The target is a TrfB-related DNA-binding protein from Burkholderia, and the sequence shown may be just one domain of it.

Target sequence: MTIREINGEATITDAEFKAATERQKTKLGPTSIAAAYSVVVNGERPADVARAMGVSRQLVHRAAKQVRALHLEDKAYPPDWVEARVVAPADMLDRFRDQVERMRRKAMKLIGSE

The site spanned an extended stretch at the target's N-terminus and a neighbouring helical surface rich in basic residues. The binder was a 64-residue miniprotein whose interface drew on three strands, a loop and a helix.

Starting binder: GPRTHPFDLNPDVAAEATYEVVDGELEIDLEVYNDNPGLSSAAALAVAEARAPDIEDWIRRQLQ

Co-folded model of the target and the binder:
Amino acid sequence: MTIREINGEATITDAEFKAATERQKTKLGPTSIAAAYSVVVNGERPADVARAMGVSRQLVHRAAKQVRALHLEDKAYPPDWVEARVVAPADMLDRFRDQVERMRRKAMKLIGSE
Amino acid sequence: GPRTHPFDLNPDVAAEATYEVVDGELEIDLEVYNDNPGLSSAAALAVAEARAPDIEDWIRRQLQ
């Protein structure tokens, strides 16, 4: 079993959200879209959104993850990657960014998208 | 293909497991979400590690 923390996930803009959900408009119902928006655009915690909307935490997490996956595809990243904000020494970030770009190219080539 | 299931570990820590049997071996990837900014990453991971045996047992019951 591999255990990892997902931390510092970035929010996206309203325009980015609309672009991502336009391709999936027939798969996501209004409740899921509203839950995803609260998490992904407004940065609300899934547990708080679930309580406020009277829905399961599971619905909120899945809706947010689905929209984030579509947004990553819009940016030419694998849909199962994570976009996060991090504060670190600049040289550490430079090395990490170089590694990420190499991995992105390899992963996107295997997926077969352009 | 891989299956996913969310777990509410405690009020501060959520997780989502992705699991699949590959070549007769159960593979599990557990993503951990810390919903409390006052809780350290180490503490959040410790919650998930303490629950890992119960999560694996639950997953194995789904595969029976």
């Amino acid at each position: 079993m591999t255990i990892r923390e997902i931390n510092g996930e970035a929010t996206i803009t309203d325009a980015e959200f609309k672009a991502a959900t336009e391709r999936q408009k027939t798969k996501l119902g209004p409740t899921s879209i509203a839950a995803a928006y609260s998490v992904v655009v407004n940065g609300e915690r899934p547990a708080d959104v679930a309580r406020a909307m009277g829905v399961s935490r599971q619905l909120v997490h899945r809706a947010a993850k689905q929209v984030r996956a579509l947004h990553l595809e819009d940016k030419a990243y694998p849909p199962d990657w994570v976009e996060a904000r991090v504060v670190a020494p600049a040289d550490m970030l430079d090395r990490f960014r170089d590694q990420v770009e190499r991995m992105r190219r390899k992963a996107m080539k295997l997926i077969g998208s352009e | 293909g891989p299956r996913t299931h969310p777990f509410d570990l405690n009020p501060d820590v959520a997780a989502e497991a992705t699991y699949e049997v590959v070549d007769g071996e159960l593979e599990i990837d557990l993503e951990v979400y810390n919903d409390n900014p006052g809780l350290s990453s180490a503490a959040a991971l410790a919650v998930a590690e303490a629950r890992a045996p119960d999560i694996e047992d639950w997953i194995r019951r789904q595969l029976q």

In the starting model, the binder's third strand paired with the backbone of target Thr2, Arg4 and Ile6, while its helix lay against the same segment. Its other strands and the loop reached toward target Arg45 and the helix bearing Arg57, Gln58, His61, Arg62 and Lys65.

All structures here were predicted, and every verdict on binding was computed from their interfaces rather than measured. Each mutant carried one swap and was compared with the template, meaning the best design up to that point.

## Mutant 1: V32E

Predicted affinity fell with V32E. Binder Val32, on the third strand, had made backbone hydrogen bonds with target Arg4 and Ile6 and rested against Arg4. The glutamate mutant could not be placed reliably on the target. A nearby arginine might seem to invite an acid, but valine favors strand geometry, and losing it may have unsettled the pairing.

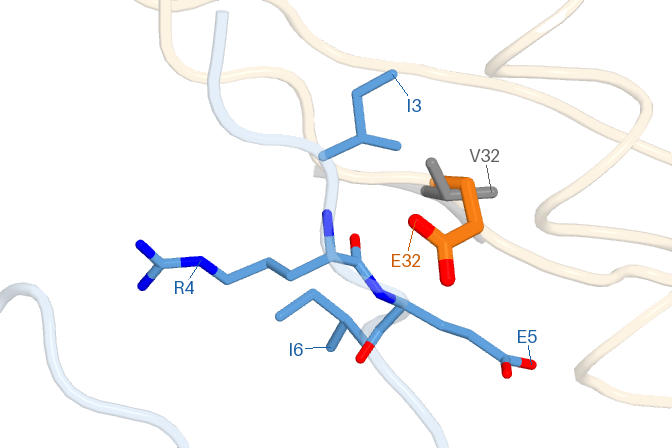
The V32E mutant laid onto the template's pose near target Ile3, Arg4, Glu5 and Ile6, with the old side chain gray, the new one orange and target residues blue. Dashes in these pictures mark polar contacts in a single prediction; the text follows the consensus of the predictions, so the two can differ.

## Mutant 2: D12Q

D12Q left predicted affinity about the same. Binder Asp12 sat in a loop and had no consistent contact with the target, so there was no obvious interaction to lose. The mutant's placement was uncertain, however, and the template was kept.

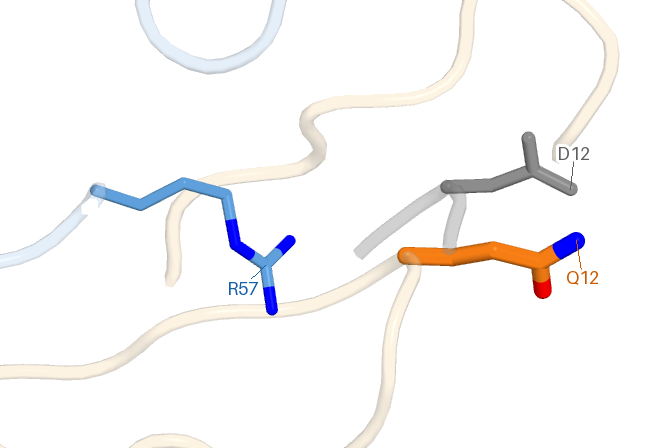
D12Q shown with target Arg57.

## Mutant 3: G38S

With G38S, the modelled interface was essentially unchanged. Neither glycine nor serine at this binder loop position engaged the target steadily. The loop apparently had room for a small side chain but offered it no partner, and the swap was not adopted.

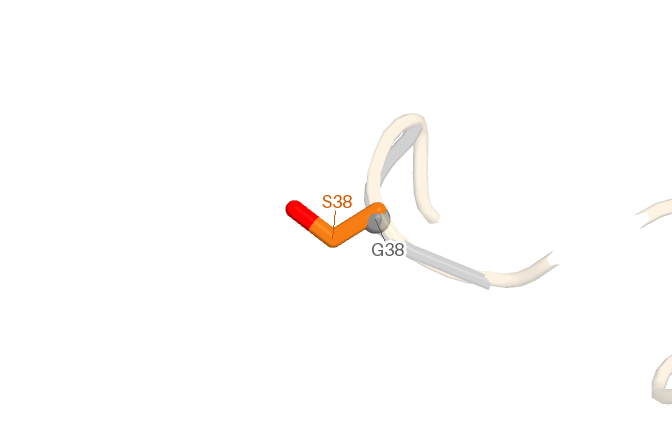
G38S with the old binder laid onto the new pose, and no target residue close enough to draw.

## Mutant 4: A14T

Predicted affinity held level after A14T. Binder Ala14, on the second strand, had only grazed target Arg57 and His61. Threonine hydrogen-bonded to Arg57 and leaned on His61, while binder Asp8 and Glu16 settled against target Gln58 and Lys65, respectively.

New contacts need not bring a net gain, since a hydroxyl must give up bonds to water to make one at an interface. The template retained alanine.

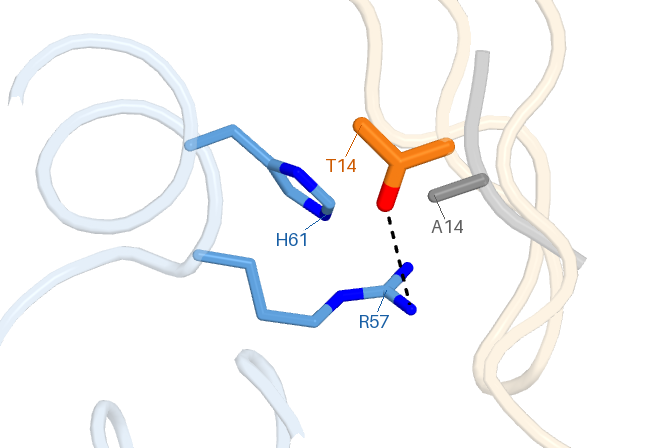
A14T beside target Arg57 and His61.

## Mutant 5: D35K

The swap D35K lowered predicted affinity. Binder Asp35, in the loop after the third strand, had formed a salt bridge with target Arg57 and a backbone hydrogen bond to target Arg45. With lysine, no dependable arrangement of the complex emerged. The likely cause was the loss of the acid, perhaps compounded by putting a positive charge near two arginines.

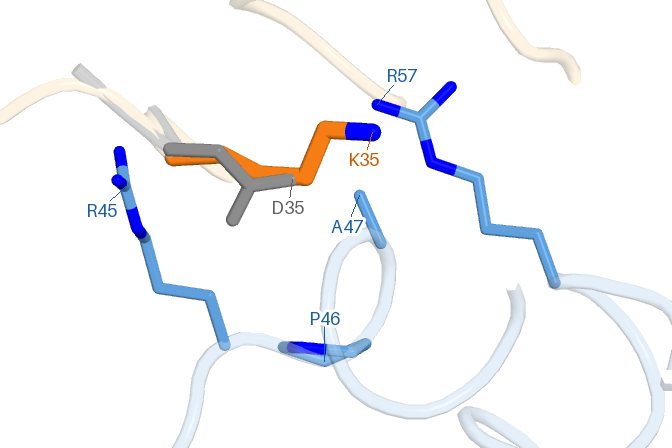
The D35K mutant laid onto the template's pose, with target Arg45, Pro46, Ala47 and Arg57.

## Mutant 6: E16H

E16H made little difference to predicted affinity. Binder Glu16, on the second strand, had formed a salt bridge with target Lys65, which a mostly neutral histidine would not be expected to preserve. This hinted that the bridge was dispensable, although the mutant's position was too uncertain to show what histidine did instead. Glutamate stayed.

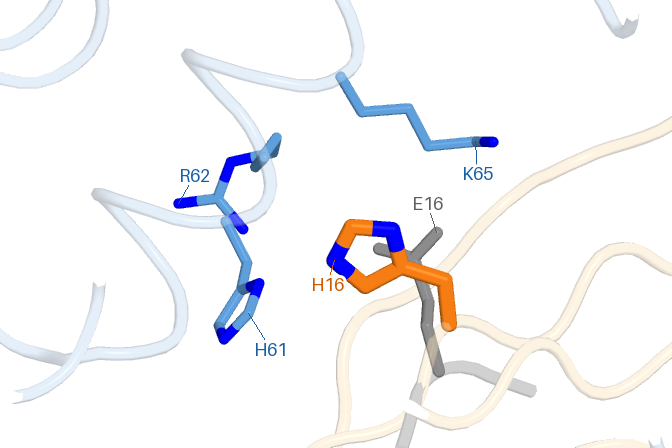
E16H near target His61, Arg62 and Lys65.

## Mutant 7: A48L

The modelled interface deteriorated with A48L. Binder Ala48, in the helix, had lightly brushed target Ile3. A larger hydrophobic group might have extended that contact, yet the leucine mutant found no convincing placement. The space between the helix and the paired strands may have been too tight for it.

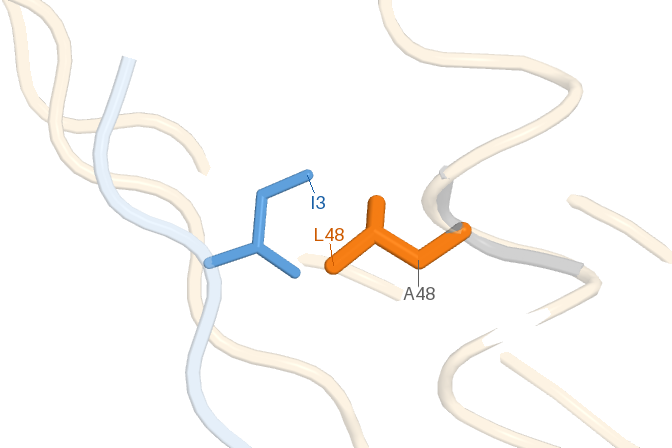
The A48L mutant laid onto the template's pose beside target Ile3.

## Mutant 8: N34E

For N34E, predicted affinity was lower. Binder Asn34, at the end of the third strand, had made only glancing contact with target Glu5, and the mutant's binding geometry was unresolved. Bringing one carboxylate close to another plausibly introduced repulsion where the neutral amide had caused none.

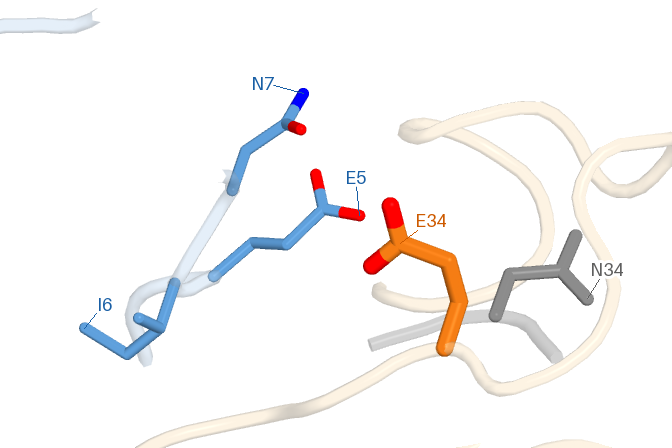
N34E with target Glu5, Ile6 and Asn7.

## Mutant 9: L45D

Predicted affinity dropped when L45D was introduced. Binder Leu45, in the helix, had lain against target Arg4 and Glu5, whereas the aspartate mutant gave no trustworthy model of the complex. Even charged residues offer nonpolar surface along their stems. Aspartate was probably too short and polar to cover it, and its charge may have repelled Glu5.

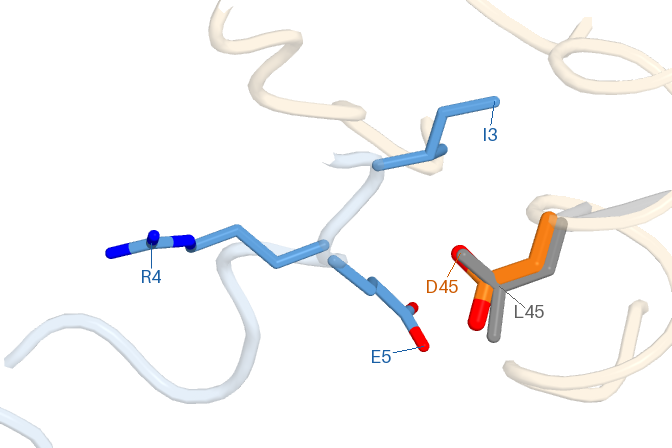
The L45D mutant laid onto the template's pose, with target Ile3, Arg4 and Glu5.

## Mutant 10: A44V

A44V raised predicted affinity. Binder Ala44, in the helix, had lacked a steady partner on the target, but valine reached Glu5. Binder Leu30 and Ile55 also came into contact with target Met1, while the salt bridge from binder Asp29 to target Arg4 disappeared.

The extra methyl groups probably filled a gap beside Glu5 and seated the helix more snugly. This mutant became the template.

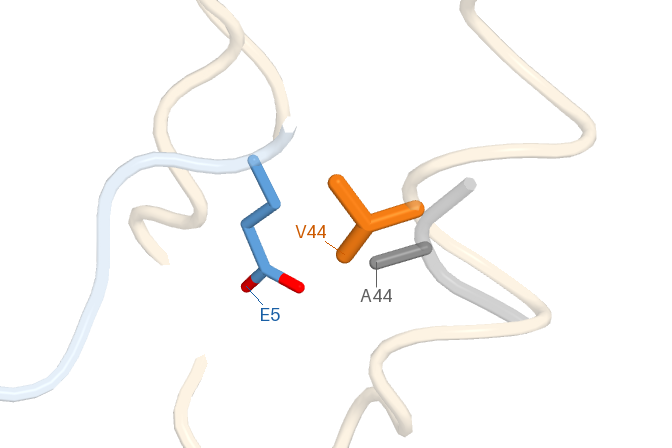
A44V next to target Glu5.

## Mutant 11: I55A

After I55A, predicted affinity remained much as before. Binder Ile55, farther along the helix, had touched target Met1, and alanine no longer did so consistently. Contacts from binder Leu30 to target Met1 and from binder Val32 to target Arg4 also lapsed. A terminal residue such as Met1 is often mobile, so covering it may have been worth little. The template kept Ile55.

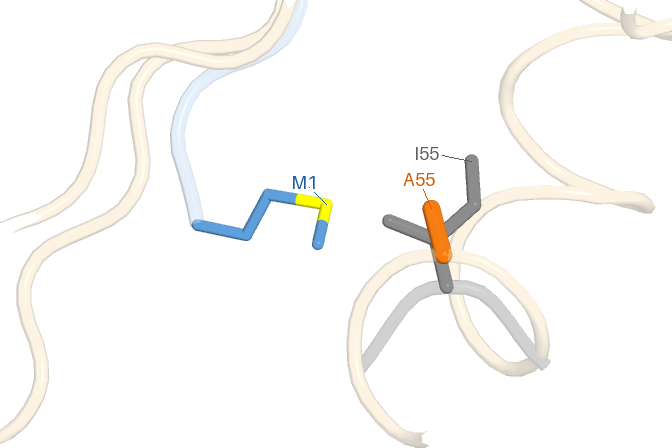
I55A shown with target Met1.

## Mutant 12: L30M

L30M reduced predicted affinity. On the third strand, binder Leu30 had contacted target Met1 and Ile3 and exchanged backbone hydrogen bonds with Thr2 and Arg4. The methionine mutant could not be positioned with any assurance. Although both residues are hydrophobic, the longer, more flexible methionine may have fitted poorly beside the paired backbones.

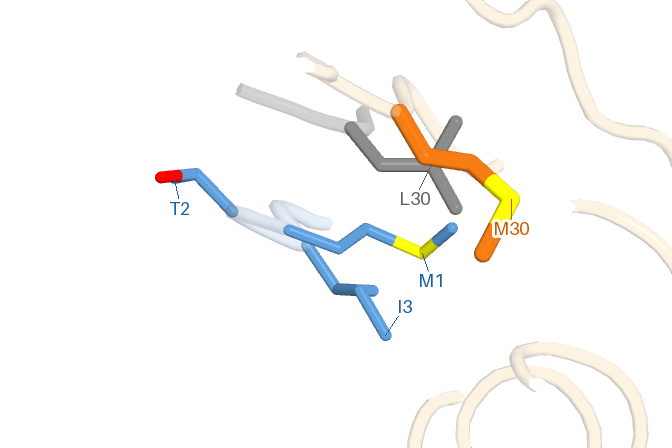
L30M with target Met1, Thr2 and Ile3.

## Mutant 13: A14L

Predicted affinity rose sharply with A14L. In the current template, binder Ala14 touched only target Arg57, whereas leucine spread across Arg57, Gln58 and His61. Binder Glu16 gained a hydrogen bond to target His61, and the Asp29 salt bridge to target Arg4 and the Asp35 backbone bond to target Arg45 were both present again. Binder Ile55 lost touch with target Met1.

Leucine probably succeeded by covering the side-chain stems and the histidine ring on this face of the target helix. Threonine, smaller and more polar, had reached the same patch without a net gain. The new template carried A44V and A14L.

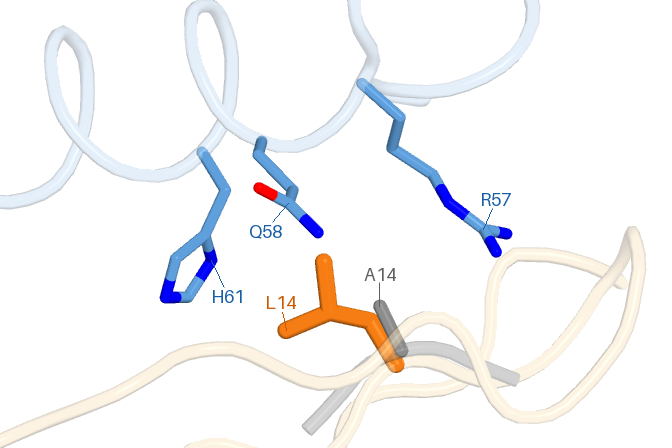
A14L against target Arg57, Gln58 and His61.

## Mutant 14: L30A

The modelled interface held steady under L30A. Like leucine, alanine at binder position 30 bonded through its backbone to target Thr2 and Arg4 and touched Ile3. Binder Ala48 gained contact with target Ile3 and binder Ile55 with target Met1, while the Asp29 salt bridge was lost.

Taken with L30M, this suggested that the position needed intact backbone pairing more than bulk, tolerating a shorter side chain better than a longer one. Leucine was retained.

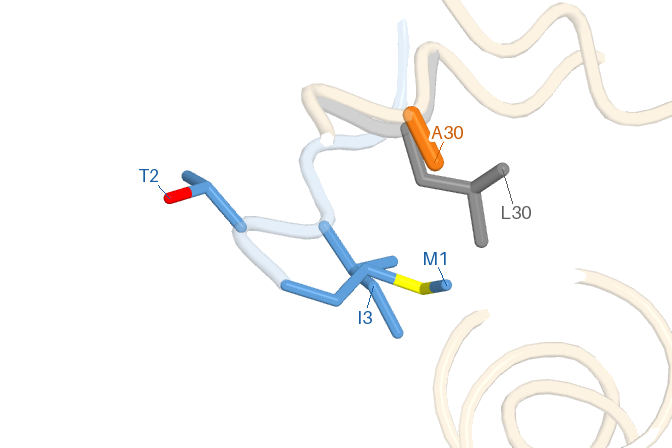
L30A with target Met1, Thr2 and Ile3.

## Mutant 15: L45I

L45I produced no appreciable change in predicted affinity. Isoleucine in the binder helix lay against target Arg4 and Glu5 just as leucine had. Set beside L45D, the result suggested that nonpolar bulk mattered here more than the exact branching. The template was unaltered.

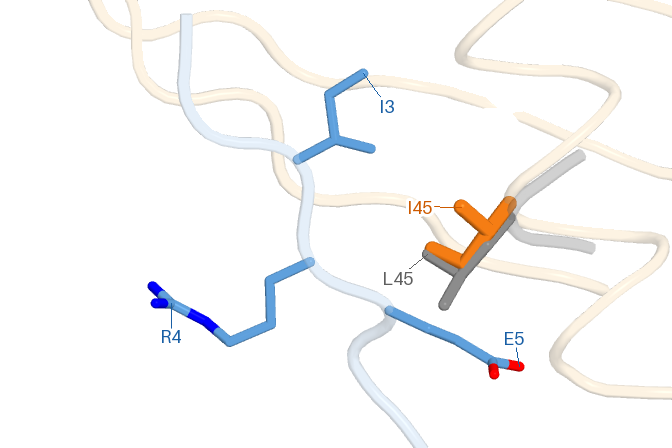
L45I near target Ile3, Arg4 and Glu5.

## Mutant 16: D35M

Predicted affinity was far lower with D35M. In this template, binder Asp35 nestled against target Arg45, Pro46 and Ala47. It hydrogen-bonded to the Ala47 backbone, used its own backbone to bond to Arg45, and formed a salt bridge with Arg57. Methionine kept only the contact with Pro46.

The losses spread: binder Asp8 and Glu16 gave up hydrogen bonds to target Gln58 and His61, respectively, and binder Leu14 left Gln58, although Ile55 regained target Met1. Since lysine had also done poorly, the short carboxylate itself appeared to anchor this region.

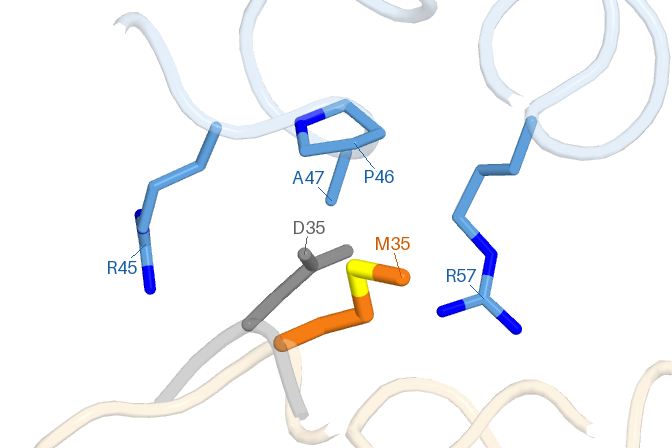
D35M with target Arg45, Pro46, Ala47 and Arg57.

## Mutant 17: E31R

The modelled interface improved with E31R. Binder Glu31, on the third strand, had touched target Ile6 and formed a salt bridge with target Lys65. Arginine kept the Ile6 contact and traded the bridge for a hydrogen bond to the backbone of target Asp80. The backbone bond from binder Asp35 to target Arg45 was lost.

Arginine's reach and hydrogen-bond donors probably let it use a backbone carbonyl that glutamate could not, while binder Glu16 still paired with Lys65. E31R joined the template.

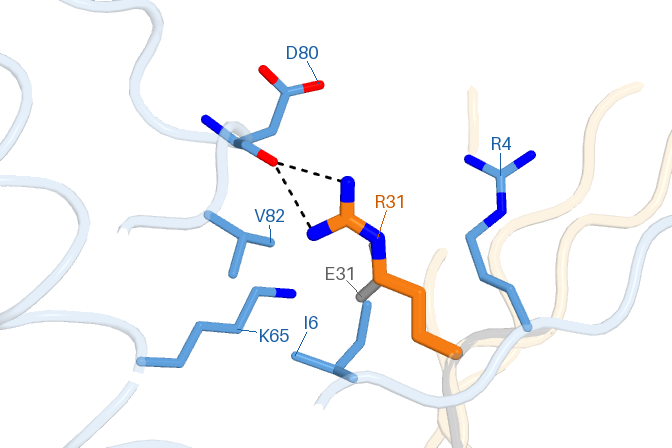
E31R among target Arg4, Ile6, Lys65, Asp80 and Val82.

## Mutant 18: D12Q

On this template, D12Q lowered predicted affinity, although it had been neutral in the starting design. Aspartate and glutamine at binder position 12 both merely skimmed target Arg57, so the contacts did not explain the decline. A swap's effect evidently could vary with its background, and Asp12 stayed.

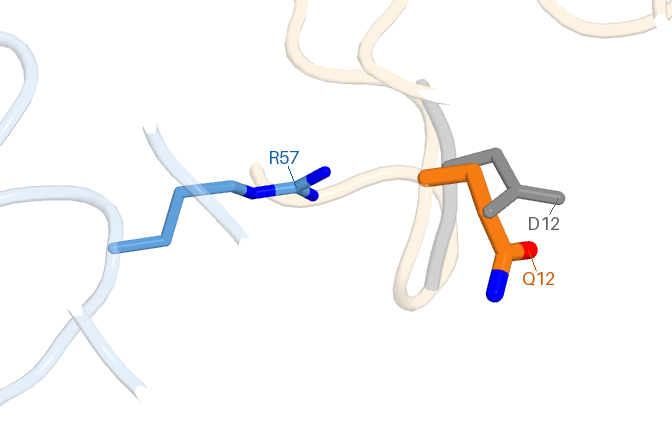
D12Q beside target Arg57.

## The resulting design

The best design overall was mutant 17, combining A14L, E31R and A44V. Its predicted affinity was far higher than that of the starting binder, and its interface was modelled with confidence.

Final binder: GPRTHPFDLNPDVLAEATYEVVDGELEIDLRVYNDNPGLSSAAVLAVAEARAPDIEDWIRRQLQ

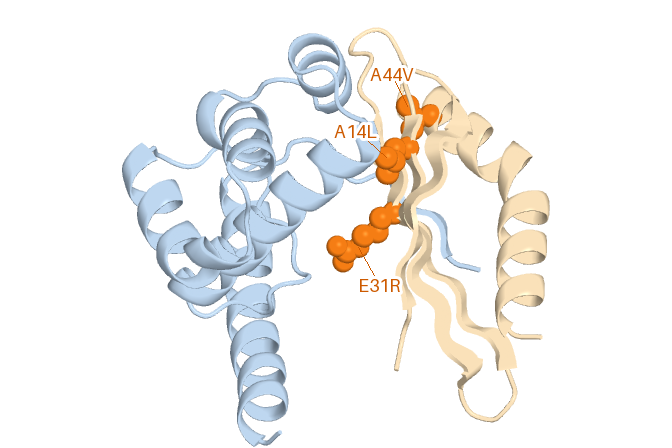
The final complex, with the target pale blue, the binder pale orange and the side chains that differ from the start as orange spheres.

## What the target wants

The predictions favored a binder strand whose positions 28, 30 and 32 paired with the backbone of target Thr2, Arg4 and Ile6. Valine suited position 32, and either leucine or alanine served at 30. Alongside it, the binder helix did best with graded nonpolar side chains: valine at 44 against target Glu5, leucine or isoleucine at 45 over Arg4 and Glu5, and a small alanine at 48 near Ile3.

Elsewhere, the models favored leucine at binder position 14, against target Arg57 and His61, which gave the largest predicted gain. They also favored aspartate at 35, linking target Arg57 with the Ala47 backbone, and arginine at 31, reaching the backbone of target Asp80. Binder positions 16, 38 and 55 tolerated the single swap tried at each.

The predictions argued against acids at binder positions 32, 34 and 45, methionine at 30, leucine at 48 and, in the final background, glutamine at 12. Above all, they argued against giving up the carboxylate of binder Asp35.